Client: The target is a DUF6916 domain-containing protein from Pseudomonadota: MLDPALFSRQLTWADALRFVDQQVVVYVPAASGVAEIPLMVHSVTESPAAPGTHQFAISFQGPPNGPMAQGTYRLRHPELGDFAVFMTPMAQKADGFLYEACFSHVV

The starting antibody Fv, numbered sequentially along each chain, is: VH: EVQLVESGAEVKKPGSSVKVSCKASGYTFSEYAHHWVRQAPGQGLEWMGGIILLLRQIYYAQKFQGRVTITADESTSTAYMELSSLRSEDTAVYYCARSSLDTGDVFDVWGQGTTVTVSS VL: QSALTQPASVSGSLGQSVTISCTGTSSDGERIKYVSWYQQHPGKAPNLMIYETTRASGVSNRFSGSKSGNTASLTISGLQAEDEADYYCSSAAPGFNIVFGGGTKLTVL

Folding the sequences together gives this model.
């Protein structure tokens, strides 16, 4: 169960822009405790959205072992700290897995 | 008992709006996402959007952006969907459904459905 | 664009097995399909049967899910009359767009 404080912290568009060219770590429950999964940020993309919302996505390239199942995880950004992030595996590439985290915040 | 109960059937004229409610019981409302899925007569299921209150996030299917508004009231454990500028092709059964934040898109509990008829 | 393709109908005799396929697009290379299956009887709400390969609570072990590449499959063994229903697969597409397959009508002969 993730720390409730993580859910109150929104990952804003300004935060998302600081993901460009970064490596982050995702913490995944495992039989022996918690596995740390390094992810390289692949893209940061803003989308058209309904009035009153702001929509964007961050995609990540992960290692070939996996995939991490779809779900909400603790993600650590090297400068910004931790967020609760819903992630979906999107593709298997020759050198690993691609994941997406989408955000559609009420403004 | 985990349950989603929707508001009653609606008959609407083209150009009007409809607002369907979905009252949750038996669980902590804010810990789940709540979604709206519609089904026109004889047709398949179509996701319209969802709200994740704990993360303060709302998602809309592209087809419905600009016409659908999804809201929720944590104090009454109720989700709402409002569809505007109704057309005859919006005649359908509108279901609410929940998903856990761990799975995101697995709808483990469904409302009974609300029939909305748009008479041309 | 991510779409889920199901056969429009399948049929089988009482006691036999049938398999319903759900295939995603592969335009961007191999895709991982985390797929859920729903059963819907006429006039009723859909009911969750399988998520990935796990049966939902209360679902008979006659129902099983599997996945290979970009195709998920629902297998129903020991067909019974009450299995006659519509079956939908669903998955998250890019941009957190939840999509359903077109549905498969199962007829039990």

Consultant: Every structure and every change in binding discussed here comes from computation, not measurement.

Client: VL P94Y: keep or toss, binding-wise?

Consultant: Either; predicted binding is essentially unaffected. VL Pro94, in CDR-L3, rests against target Met90, and tyrosine does the same. The larger ring finds no new partner, and the starting design remains the baseline.

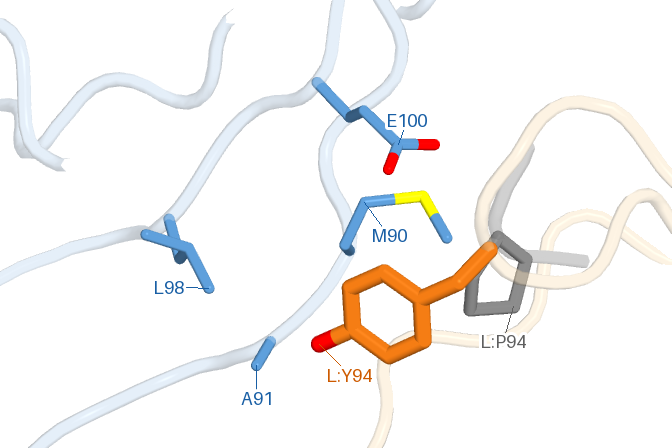
VL P94Y, with the old side chain in gray, the new one in orange, and target residues including Met90 in blue. Throughout, dashed lines are the polar contacts of just the one model drawn; the discussion ignores those that don't recur across predictions.

Client: With VL G95R, is binding tightened or loosened?

Consultant: Seemingly neither, in the prediction. This CDR-L3 position hydrogen-bonds to target Glu100 through its backbone, which arginine can also do. Arginine adds a hydrogen bond to target Ser47 and contact with target Cys102, but the cost of ordering a long, flexible side chain may cancel the gain. Glycine stays.

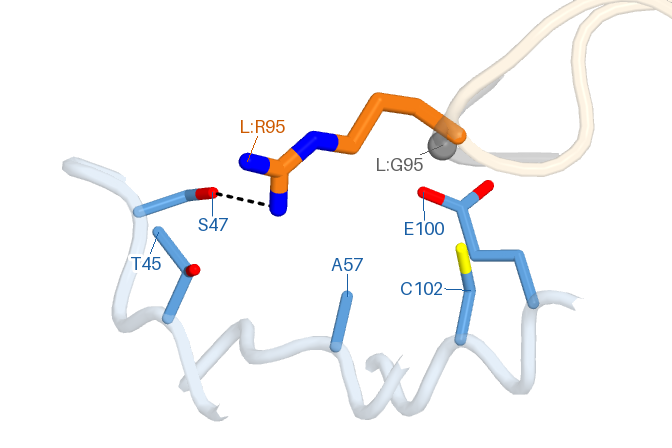
VL G95R, with target Ser47, Glu100 and Cys102.

Client: Is the VL F96I variant predicted to be the better binder?

Consultant: No, predicted worse. VL Phe96, also in CDR-L3, lies against target Phe86 and Cys102. The isoleucine design cannot be placed reliably on the target, so I can only infer that a shorter, branched side chain covers this hydrophobic patch less well than a flat ring.

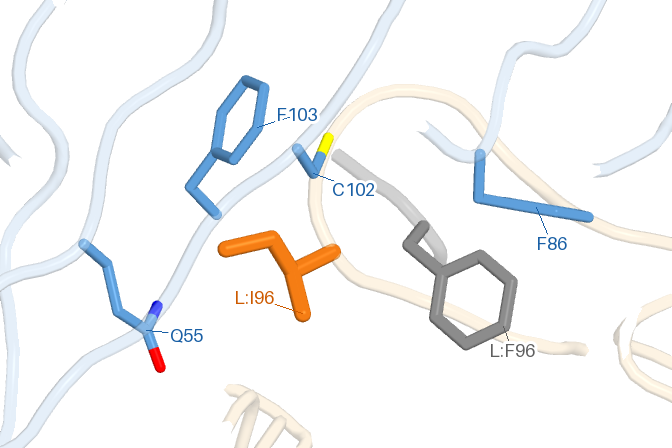
VL F96I, with target Gln55, Phe86, Cys102 and Phe103.

Client: Should VH L101R go into the affinity-maturation round?

Consultant: No; it probably undermines predicted binding. VH Leu101, in CDR-H3, hydrogen-bonds through its backbone to target Thr72. With arginine, the modelled arrangement is uncertain. A long, charged side chain may be hard to accommodate near target Phe7.

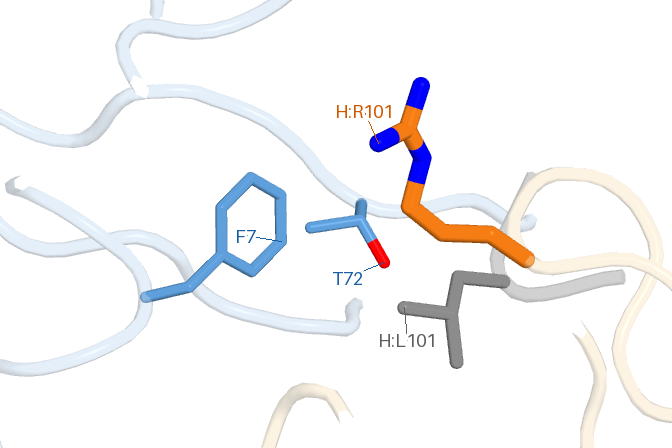
VH L101R, with target Phe7 and Thr72.

Client: Does VH L101Q render the antibody less effective at binding?

Consultant: No; it is expected to be about equally effective. Glutamine loses the backbone bond to target Thr72 and only grazes that residue and target Gly71 and Phe86. Meanwhile, VH Leu55 gains contact with target Ala84, which may compensate. A neutral side chain of roughly leucine's size seems tolerable, but the baseline keeps leucine.

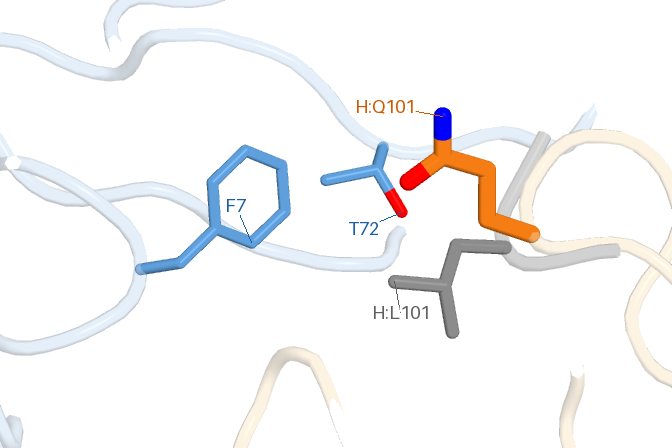
VH L101Q, with target Phe7 and Thr72.

Client: Does VH Y59T leave binding unchanged?

Consultant: No, computed binding goes down. VH Tyr59, in CDR-H2, sits against target Cys102 and Ser104 and hydrogen-bonds to the backbone of that cysteine. The threonine design yields no dependable structure. Threonine also has a hydroxyl, but presumably lacks the reach and surface to engage this target strand.

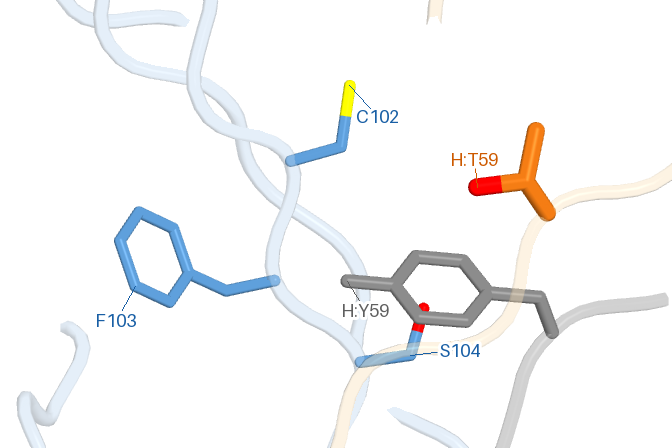
VH Y59T, with target Cys102, Phe103 and Ser104.

Client: VH T103Y: keep or toss?

Consultant: Toss; predicted binding worsens. VH Thr103, in CDR-H3, uses its backbone to hydrogen-bond to target Gln70. How the tyrosine design sits is unclear, so contacts cannot explain the loss. The bulky ring might disturb the loop's fit.

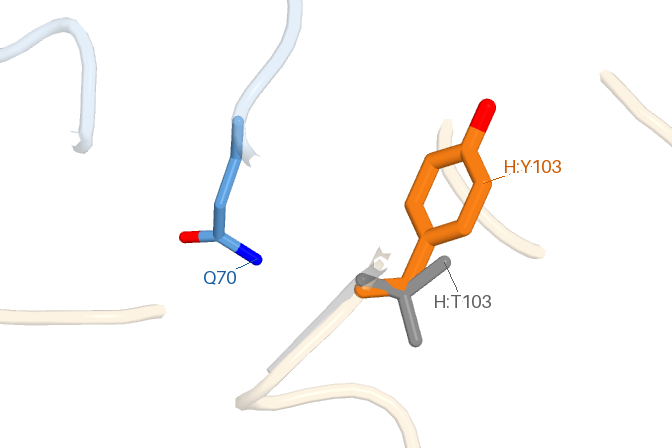
VH T103Y, with target Gln70.

Client: With VH G104L, is binding tightened or loosened?

Consultant: Tightened greatly, by the look of the prediction. VH Gly104, in CDR-H3, only brushes target Gln70 and Phe86, whereas leucine settles against the Phe86 ring. Covering that hydrophobic surface is a likely source of the gain. The loop's hydrogen bonds shift too: the backbone of VH Asp102 now bonds to target Thr72, while VH Thr103 lets go of target Gln70. This design becomes the baseline.

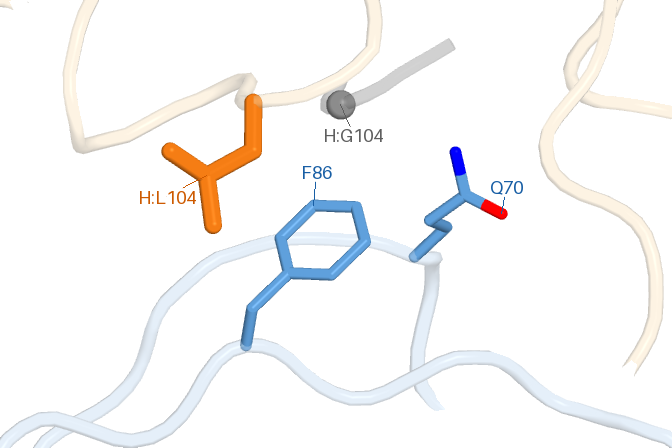
VH G104L, with target Gln70 and Phe86.

Client: Is the VL A93L variant predicted to bind better than that?

Consultant: Yes, predicted better, and it joins the baseline. Neither alanine nor leucine at this CDR-L3 position makes lasting contact with the target. Elsewhere, VH Tyr59 gains a hydrogen bond to the backbone of target Phe103, and VH Asp102 loses part of its bonding to target Thr72. The effect may be indirect, through loop shape, but the contacts do not settle it.

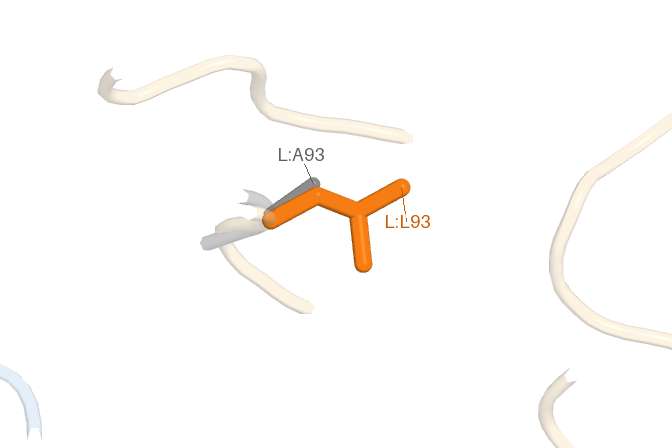
VL A93L, with no target residue near enough to be drawn.

Client: Should VH L101A go into the affinity-maturation round?

Consultant: No; it seems to undermine modelled binding. In the current baseline, VH Leu101 leans on target Phe7 as well as bonding to target Thr72. Alanine keeps the backbone bond but loses the ring contact, and VH Arg56 loses its backbone bond to target Val106. Since glutamine is tolerated on the earlier baseline, alanine may simply be too small.

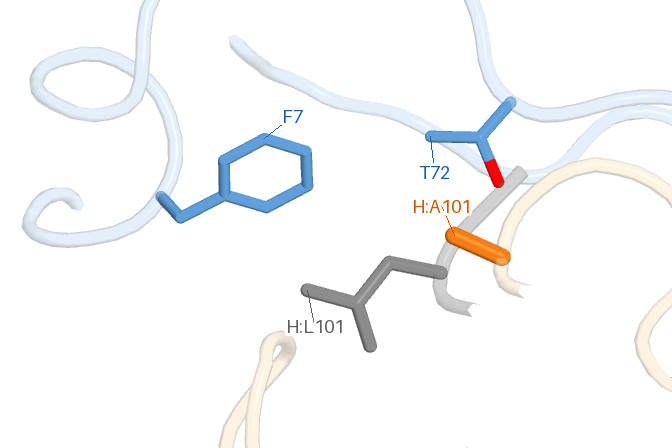
VH L101A, with target Phe7 and Thr72.

Client: Does VH I58T render the antibody less effective at binding?

Consultant: Yes, far less effective, as computed. VH Ile58, in CDR-H2, hydrogen-bonds through its backbone to target Ser104 and lays its side chain against target Val106. The smaller, polar threonine preserves the bonds but gives up the valine contact. VH Tyr59 also loses its bond to the backbone of target Phe103. Either loss could contribute, and isoleucine stays.

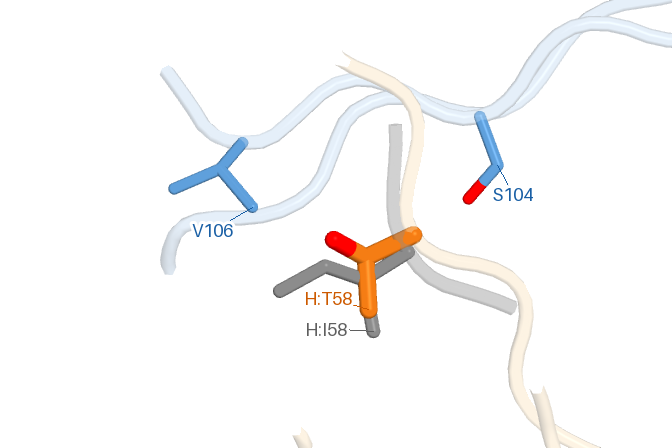
VH I58T, with target Ser104 and Val106.

Client: Does VL A92L leave binding unchanged?

Consultant: No, predicted binding goes up. VL Ala92, in CDR-L3, has no persistent target contact, while leucine reaches target Phe86 and Thr88. That plausibly extends the hydrophobic cluster formed by VH Leu104 and VL Phe96.

Elsewhere, VH Tyr59 gains contact with target Gln55, and VH Asp102 and VL Glu30 gain hydrogen bonds to the backbones of target Thr72 and Gln92, respectively. VH Arg56 loses its backbone bond to target Val106, and VH Gln57 parts from target His105, so neither link appears essential. VL Leu92 is carried into the baseline.

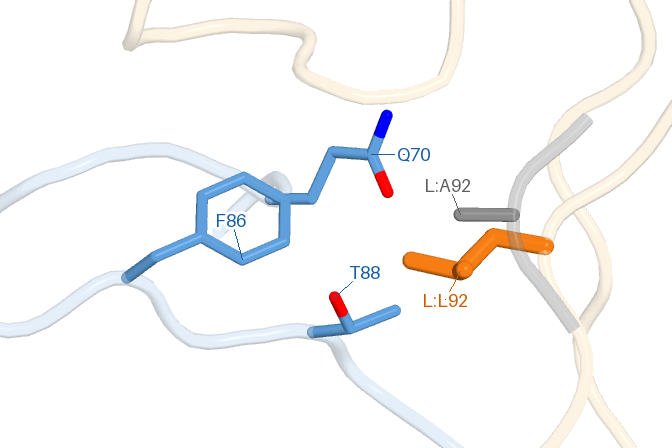
VL A92L, with target Gln70, Phe86 and Thr88.

Client: VH L104M: keep or toss?

Consultant: Either; modelled binding is about the same. Methionine covers target Phe86 as leucine does, suggesting that either hydrophobic side chain can serve. VH Arg56 gains a hydrogen bond to the backbone of target Ser8 and VH Asp102 meets target Gly71, while VH Leu101 leaves target Phe7. With no net gain, the baseline retains leucine.

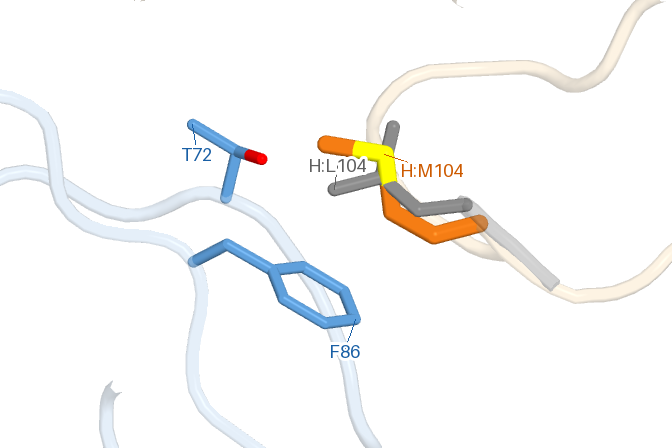
VH L104M, with target Thr72 and Phe86.

Client: With VH Y59R, is binding tightened or loosened?

Consultant: Loosened, going by the prediction. VH Tyr59 now contacts target Gln55, Cys102, Phe103 and Ser104, and bonds to the backbones of Cys102 and Phe103. Arginine keeps much of this but loses the Gln55 contact and the Phe103 bond. Together with the threonine result, that suggests this strand suits a rigid ring tipped with a hydroxyl. Tyrosine stays.

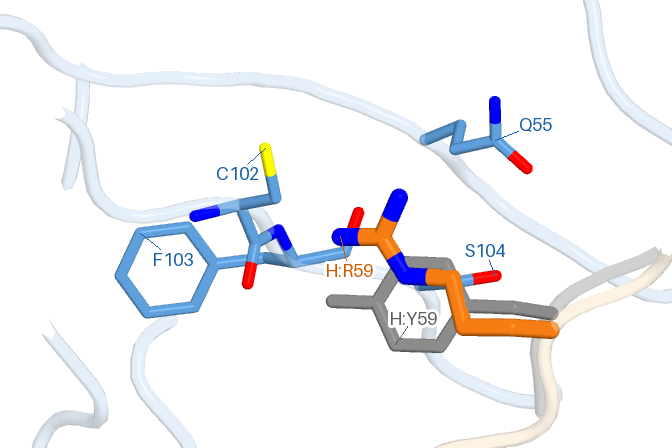
VH Y59R, with target Gln55, Cys102, Phe103 and Ser104.

Client: On the present baseline, is the VH I58T variant predicted to be the better binder?

Consultant: No, predicted comparable. Threonine again keeps the backbone bonds to target Ser104 and loses contact with target Val106. This time, however, VH Tyr59 keeps its bond to target Phe103, VH Arg56 gains one to the backbone of target Ser8, and framework residue VH Gln65 reaches target Ala49.

The two baselines differ only by VL A92L, so the earlier large penalty appears to depend on context and cannot be blamed on the lost valine contact alone. Isoleucine is retained.

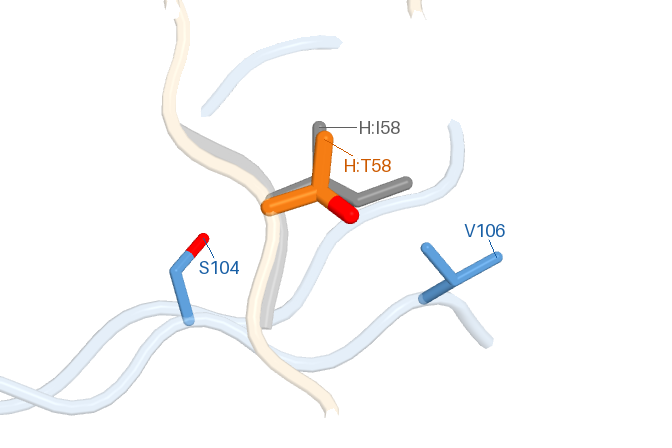
VH I58T, with target Ser104 and Val106.

Client: Which design is best overall?

Consultant: The one combining VH G104L with VL A92L/A93L, which is predicted to bind far better than the start: VH: EVQLVESGAEVKKPGSSVKVSCKASGYTFSEYAHHWVRQAPGQGLEWMGGIILLLRQIYYAQKFQGRVTITADESTSTAYMELSSLRSEDTAVYYCARSSLDTLDVFDVWGQGTTVTVSS VL: QSALTQPASVSGSLGQSVTISCTGTSSDGERIKYVSWYQQHPGKAPNLMIYETTRASGVSNRFSGSKSGNTASLTISGLQAEDEADYYCSSLLPGFNIVFGGGTKLTVL

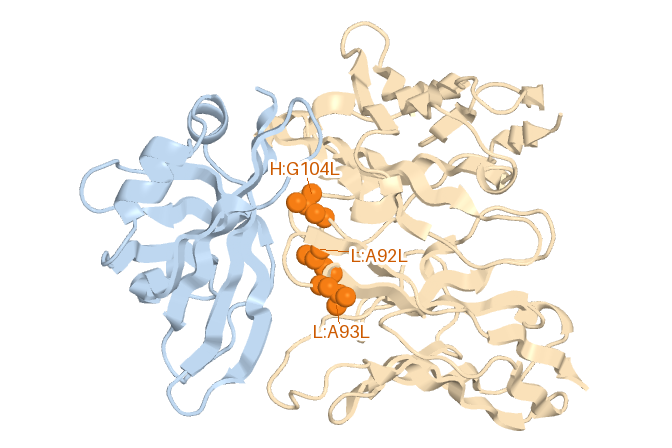
The whole final complex, with the target in pale blue, the binder in pale orange, and side chains that differ from the start as orange spheres.

Client: What does this target want from a binder?

Consultant: The predictions favor hydrophobic coverage around target Phe86: leucine or methionine at VH 104, leucine at VL 92 and phenylalanine at VL 96. Leucine at VL 93 also helps, apparently indirectly. Along the target strand from Cys102 to Val106, they favor tyrosine at VH 59 and backbone pairing through VH 58, where isoleucine is the safer choice. VH 101 seems to need a medium-sized, uncharged side chain.

They disfavor isoleucine at VL 96, threonine or arginine at VH 59, tyrosine at VH 103, and alanine or probably arginine at VH 101. The larger side chains tried at VL 94 and 95 bring no predicted benefit. Finally, avoid assuming that a substitution tolerated on one baseline is safe on another.